Designing a minibinder against a DUF4442 domain protein

The surface that the binder covers has two parts: a largely hydrophobic helix near the target's N-terminus, and the edge of a β-strand beside it. The target is a DUF4442 domain-containing protein from an Acidobacteriota bacterium, and the binder has 88 residues. Every structure and binding effect described here comes from computation, and none has been measured in a laboratory.

Target sequence: MYIGALVVGAEVAAGLMAWRRIDESGVPINLLFKDIRGDFLRRPDADVFFTCTEGKEIDRLVEKAAETGERQEMPLNIIVTVPSTAGDDPVARFTMTLTIKKK

Starting binder sequence: DDKWVLVKVKIEKGKDGPIVTVVFKKEKKIDLKKFKAYLKEAIKNGNLNKSELKYLKLSHRILAKINMTEKEAEEVEKVYEEVLKEMQ

The two are predicted to dock like this:
């Protein structure tokens, strides 16, 4: 069941980034993940880190959704690492399509 | 046995915008007291807000179904609820 846990971790990393920016915008925006793809490279055997670095792109996406009222979408990349045993080498990668629209 | 427990969320300013890091730890036993202290500190220092804590609580329900006993899941959920109640 560790695969399911990895999916949850990836979803939290991507979702929190988007959720915070939407909250800060003050604009009511619906947030969904349209799809998810995962590449599982190595079984995690220690503490697992899920990192999403596309905050700037998400900021632009939220601004555009708020300004236009039209649905905006982008893929988000989440890198999964186990620094203690694999360093910076990914143990998994996820792509999740963020889709948002002004309410 | 062993379970994956969300122990940390870090949202920090990176060179090209915010970076979110989520940390899961493999634990044999969930330290509820330590987890509650973490959430309170994260709220106090602005690292997490109320809506994010609610989001984490919903994510916990999914993680719990695949990863822990019903009792453990309930105990962790109560921690989230207690912290959210204190923010009112």
């Amino acid at each position: 069941m560790y695969i399911g846990a990895l999916v949850v971790g990836a979803e939290v990393a991507a979702g929190l980034m988007a959720w915070r920016r939407i909250d800060e915008s003050g604009v009511p925006i619906n947030l969904l993940f349209k799809d998810i793809r995962g590449d599982f490279l190595r079984r995690p055997d220690a503490d697992v880190f899920f990192t999403c670095t596309e905050g700037k792109e998400i900021d632009r996406l939220v601004e555009k959704a708020a300004e236009t009222g039209e649905r905006q979408e982008m893929p988000l990349n989440i890198i999964v690492t186990v620094p203690s045993t694999a360093g910076d080498d990914p143990v998994a990668r996820f792509t999740m399509t963020l889709t948002i629209k002004k309410k | 046995d062993d379970k994956w427990v969300l122990v940390k969320v870090k949202i920090e300013k990176g060179k090209d915008g915010p970076i979110v890091t989520v940390v899961f730890k493999k634990e044999k036993k969930i330290d509820l007291k330590k987890f509650k202290a973490y959430l309170k500190e994260a709220i106090k220092n602005g690292n997490l807000n109320k809506s994010e804590l609610k989001y984490l609580k919903l994510s916990h329900r999914i993680l719990a179904k695949i990863n822990m006993t019903e009792k453990e899941a309930e105990e962790v959920e109560k921690v989230y609820e207690e912290v959210l109640k204190e923010m009112q």

The binder's second strand pairs with the target's edge, the backbones of binder V20, V22 and F24 hydrogen-bonding to target C52, F50 and V48. The binder's second helix lies along the target helix, from G4 to R20. Mutations always refer to the binder. Each mutant is built from and compared with the reference, the best design up to that point, which is initially the starting sequence.

1. F24A comes out behind in the prediction. In the reference, this strand phenylalanine rests against target V8, G9 and F50, bridging helix and strand. The mutant cannot be placed reliably on the target, so its contacts are unknown. Glycine leaves room on a helix surface, and a methyl group probably fills too little of the space over G9.

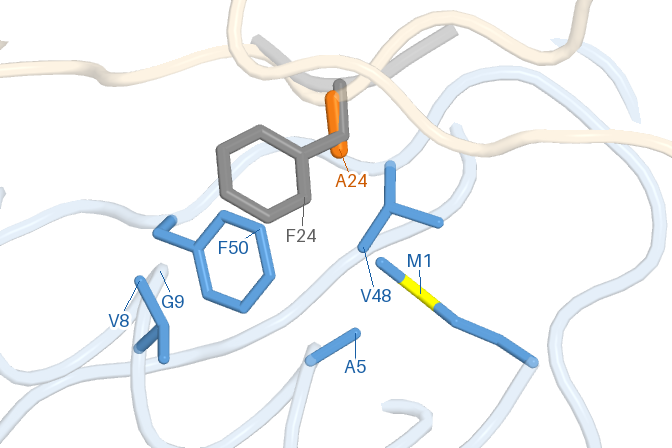
F24A near target V8, G9 and F50, with the old side chain in gray, the new one in orange and target residues in blue. Here and below, any dashes link polar atoms that lie close in one sampled model; the discussion ignores those that don't recur across predictions.

2. V22M is predicted to be very damaging. Binder V22 sits on the pairing strand and touches target V12, A13 and F50; with methionine, no dependable binding arrangement emerges. Both residues are hydrophobic, so shape is the likely issue. Valine is compact and favors strands, whereas methionine is long and flexible.

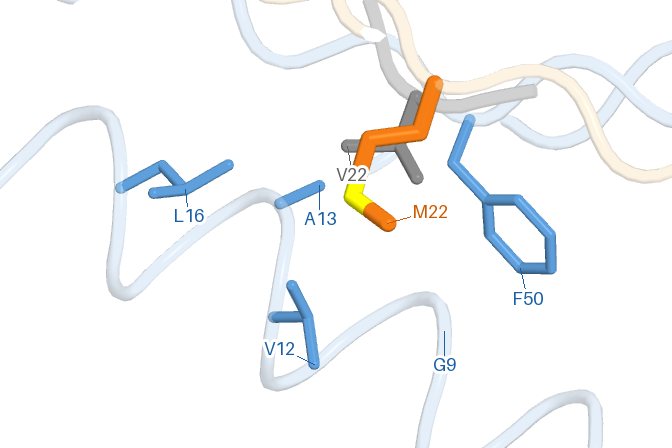
V22M beside target V12, A13, L16 and F50.

3. E52Q+L56F is predicted to weaken binding. Both positions lie on the binder's second helix. Glutamine keeps the contacts with target L16 and R20 but, being neutral, loses the salt bridge to R20. Phenylalanine reaches target V12 as well as L16. Elsewhere, hydrogen bonds from binder S51 to target W19 and from binder Y55 to target E11 disappear. The cost cannot be assigned to either mutation alone.

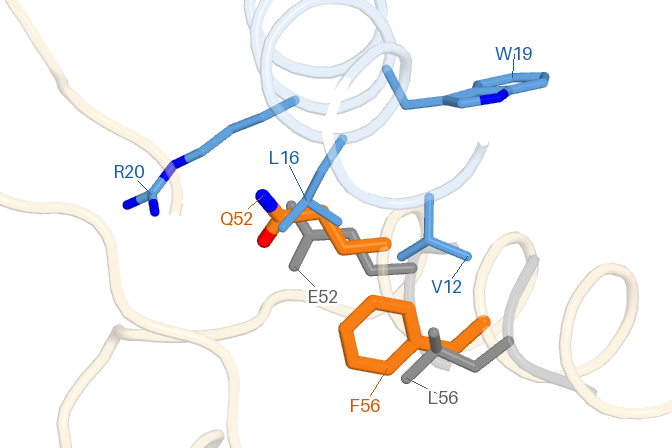
E52Q+L56F with target V12, L16, W19 and R20.

4. F24D falls far behind in the prediction. The ring that covers target V8, G9 and F50 gives way to a short acid, and the modelled complex becomes too uncertain to interpret. Aspartate probably combines the cavity left by alanine with the cost of taking a charge out of water into a hydrophobic site.

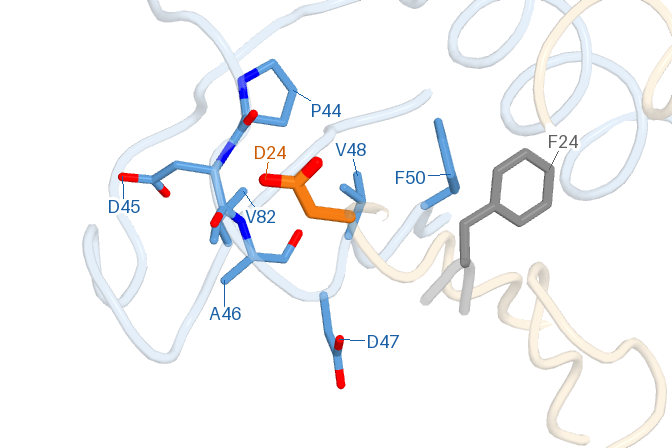
F24D, laid onto the reference pose, near target D47, V48 and F50.

5. N49E is predicted to be harmful. Binder N49 lies in a loop and only grazes target R20 and D23, yet the mutant has no trustworthy placement. The old contacts do not explain this. Repulsion between the new glutamate and target D23 or E24 is one possibility.

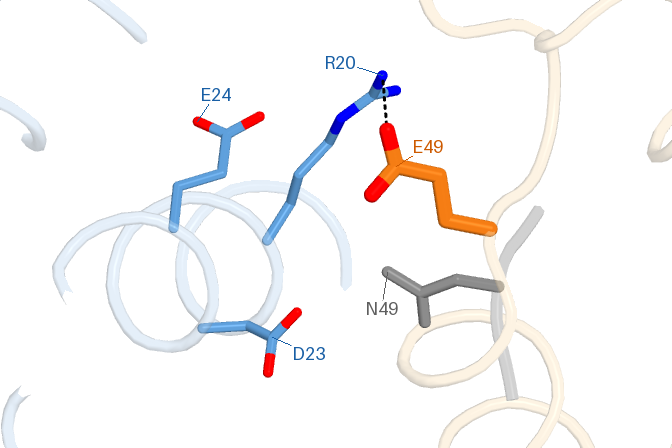
N49E near target R20, D23 and E24.

6. P18A+F24Y is predicted to be tolerated, with no clear gain. At the start of the pairing strand, alanine keeps the backbone hydrogen bond to target G55 but loses proline's packing there. Tyrosine stays against target G9 and F50, exchanges V8 for M1, and preserves the backbone bond to V48. Set beside alanine and aspartate, this suggests that position 24 needs a large ring and can accommodate an added hydroxyl. The reference is unchanged.

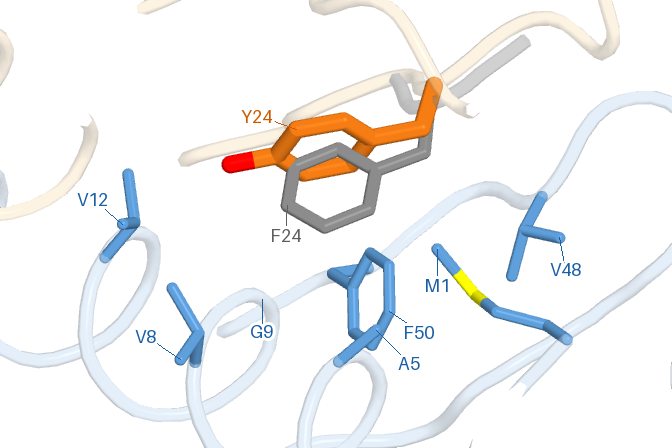
F24Y among target M1, V8, G9 and F50.

7. P18H+V22M comes out behind in the prediction. Histidine touches target M17 and hydrogen-bonds to R21, but the backbone bond to G55 is gone. Methionine keeps its backbone bond to target F50, while its side chain leaves F50 and meets L16 along with V12 and A13. Methionine can therefore be modelled here, though its earlier result makes it a plausible contributor to the loss.

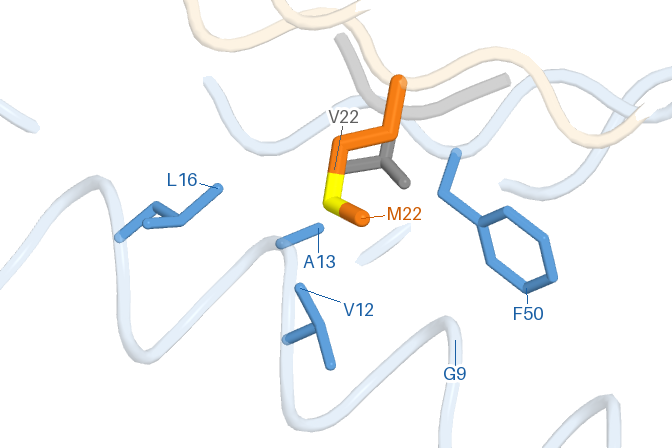
V22M with target V12, A13, L16 and F50.

8. G17D+V22Y is predicted to weaken binding severely. Binder G17, in the loop before the pairing strand, merely brushes target K56, while V22 is tucked against target V12, A13 and F50. The prediction settles on no convincing complex. Tyrosine may be too bulky for valine's place, and the loop may need glycine's flexibility; this mutant cannot separate the two.

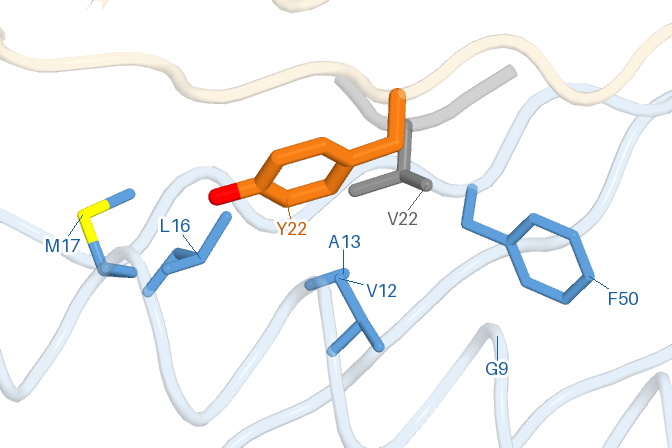
V22Y near target V12, A13, L16 and F50.

9. N49V is predicted to be harmless, though no improvement. Valine makes only glancing contact with target R20, and nearby binder S51 switches its hydrogen bond from target W19 to D23. Asparagine thus appears dispensable in this loop, which points to something specific to glutamate, perhaps its charge, in mutant 5.

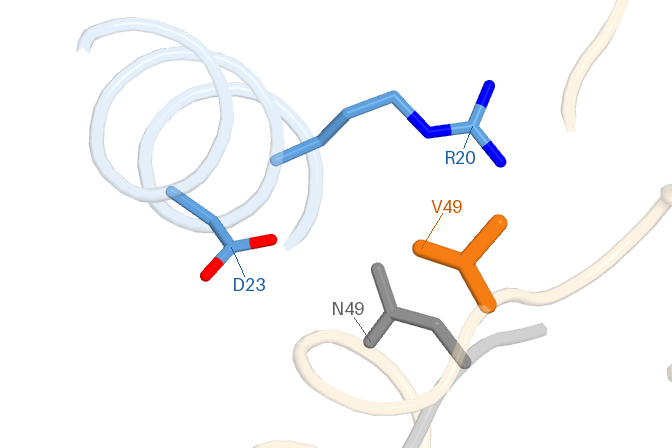
N49V beside target R20 and D23.

10. I11V+L48K leaves predicted binding about the same. On the binder's first strand, the shorter valine touches target M17 instead of R20. In the loop, leucine's marginal contact with target R20 gives way to a lysine with no consistent partner. Both positions seem peripheral in this design, and neither mutation is carried forward.

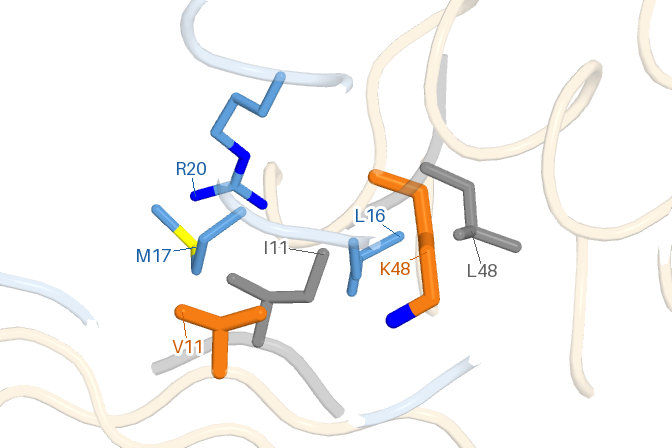
I11V+L48K near target L16, M17 and R20.

11. V22W is predicted to be damaging. The largest side chain replaces the valine that fits against target V12, A13 and F50, and the binder's position becomes uncertain. Every larger residue tried here has come in a losing mutant. The likely reason is that backbone pairing holds this position close to the target, leaving little room.

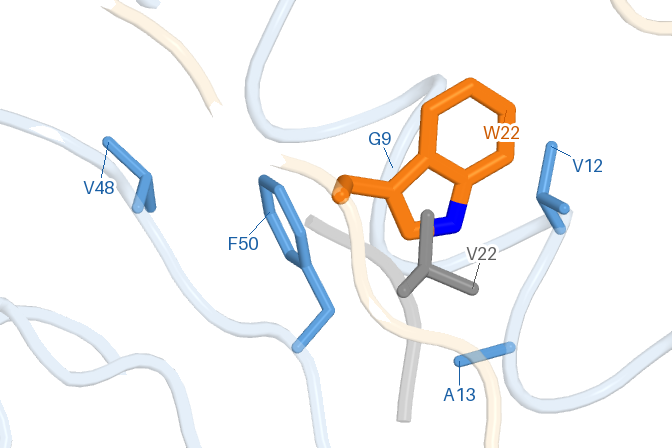
V22W, laid onto the reference pose, near target V12, A13 and F50.

12. V20L+E52S comes out far ahead in the prediction and becomes the reference. Leucine retains valine's contacts with target A13 and M17 and the backbone bond to C52, and also reaches L16. Serine gives up the salt bridge to target R20 and hardly meets L16, which binder L48 now touches. Fuller hydrophobic packing by leucine is a reasonable explanation, but neither mutation is tested alone. The salt bridge is evidently not required in this design.

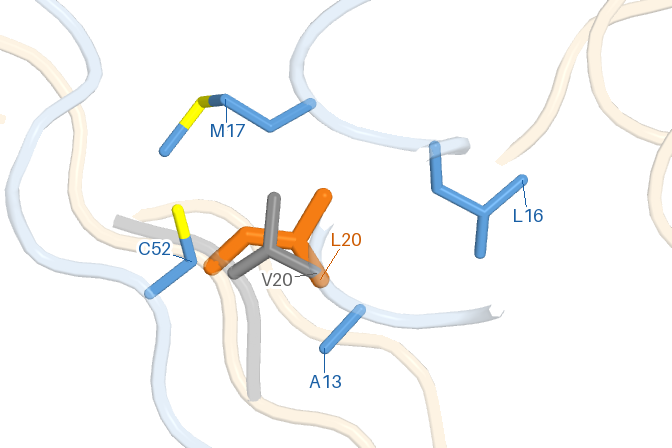
V20L against target A13, L16, M17 and C52.

13. L20F+V23A is predicted to be very harmful. Phenylalanine touches the same target residues as leucine, A13, L16 and M17, and keeps the backbone bond to C52. Further along the strand, alanine still meets target F49, as valine does. The contacts do not account for so large a loss. A rigid ring may fit poorly, or alanine may make the strand less stable.

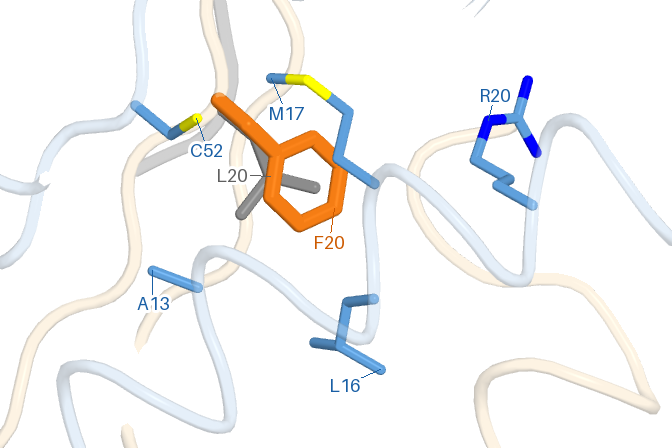
L20F with target A13, L16, M17 and C52.

14. L20F+F24V also drops far behind in the prediction. This time F20 loses target A13 and lies against L16, M17 and R20. Valine at 24 keeps target M1 and F50 but no longer reaches V8 or G9. Both backbone bonds survive, so strand pairing alone seems insufficient. Each mutation is suspect: L20F is shared with the previous mutant, and shrinking F24 has already proved costly.

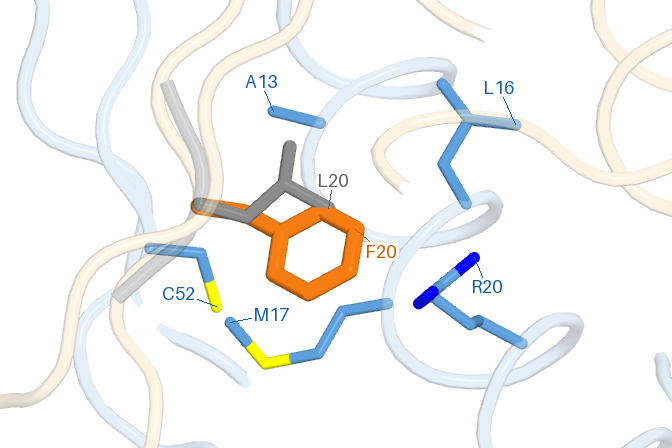
L20F among target A13, L16, M17 and R20.

15. P18A+S51L is predicted to be advantageous, and both mutations enter the reference. Alanine keeps the contact with target M17 and the backbone bond to G55, while binder D16 gains a backbone bond to target K56. On the second helix, serine's contact with target D23 becomes a broader leucine contact with W19, I22 and D23, with a backbone hydrogen bond to D23. Binder K25 loses a salt bridge to target D47. Since P18A appeared earlier in a neutral pair, covering W19 and I22 is the likelier source of the gain, although S51L is not isolated.

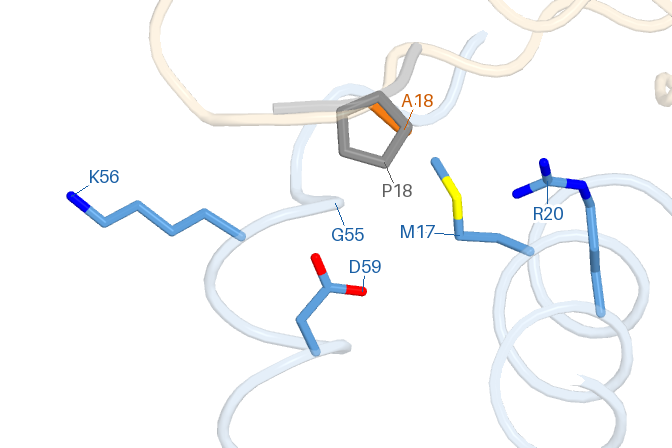
P18A near target M17, G55 and K56.

16. S52M is predicted to strengthen binding and is carried forward. In the current reference, serine touches target L16 and R20; methionine keeps both and adds W19. Its long, flexible side chain probably covers the hydrophobic surface formed by leucine, tryptophan and the stem of arginine. As a single mutation it can take the credit, even though binder L48 loses its contact with target L16.

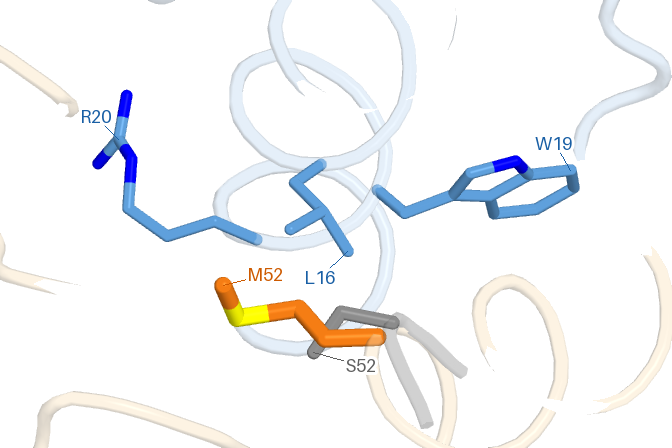
S52M against target L16, W19 and R20.

17. I11V+F24Y makes no clear difference in the prediction, so the reference stands. Valine touches target R20 as isoleucine does. Tyrosine reproduces phenylalanine's current contacts with target M1 and F50 and its backbone bond to V48. Both conservative mutations behave as they did in their earlier pairs.

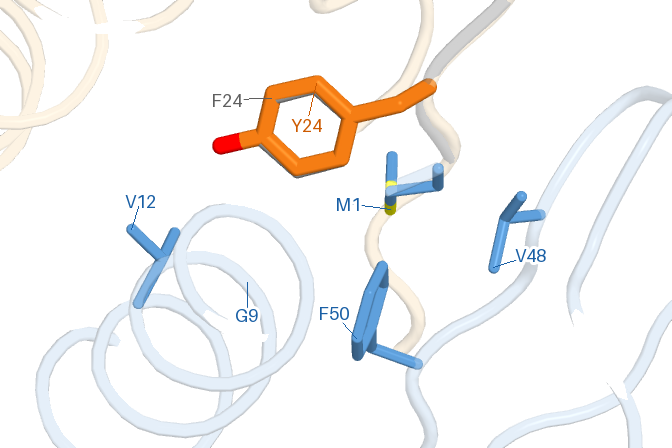
F24Y beside target M1, V48 and F50.

The best design overall is mutant 16, which differs from the start by P18A+V20L+S51L+E52M. It comes out far ahead of the starting binder in the prediction, and its interface is modelled with confidence.

Final binder sequence: DDKWVLVKVKIEKGKDGAILTVVFKKEKKIDLKKFKAYLKEAIKNGNLNKLMLKYLKLSHRILAKINMTEKEAEEVEKVYEEVLKEMQ

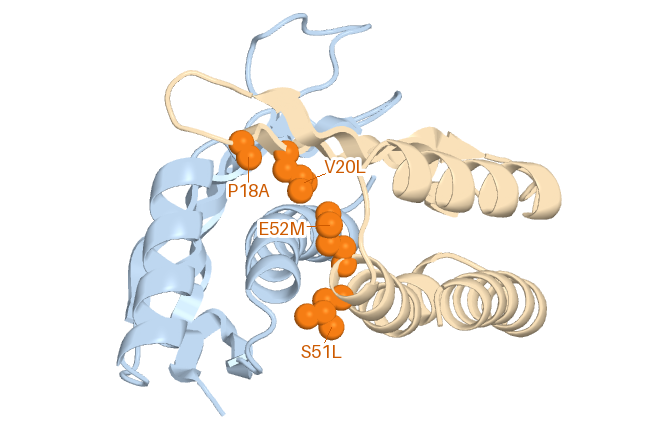
The final complex, with the target in pale blue, the binder in pale orange and the side chains that differ from the start as orange spheres.

For this target, the predictions favor a binder strand paired with the edge at target V48, F50 and C52, with each side chain that faces the target helix sized to its site. Binder position 20 does best with leucine, against target A13, L16 and M17. Position 22 favors compact valine, against target V12 and A13. Position 24 favors an aromatic ring, phenylalanine or tyrosine, next to target F50.

On the binder's second helix, the predictions favor hydrophobic coverage around target W19: leucine at 51, reaching target I22, and methionine at 52, spanning target L16 to R20. The best design does without the original salt bridge. Binder Y55, L63 and I66 continue the interface along the target helix, but their alternatives are untested. Position 11 accepts valine, and 18 accepts alanine.

The predictions argue against enlarging binder position 22, placing a small or acidic residue at 24, and putting glutamate at 49. Phenylalanine at 20 is also best avoided, although the evidence against it comes only from paired mutations.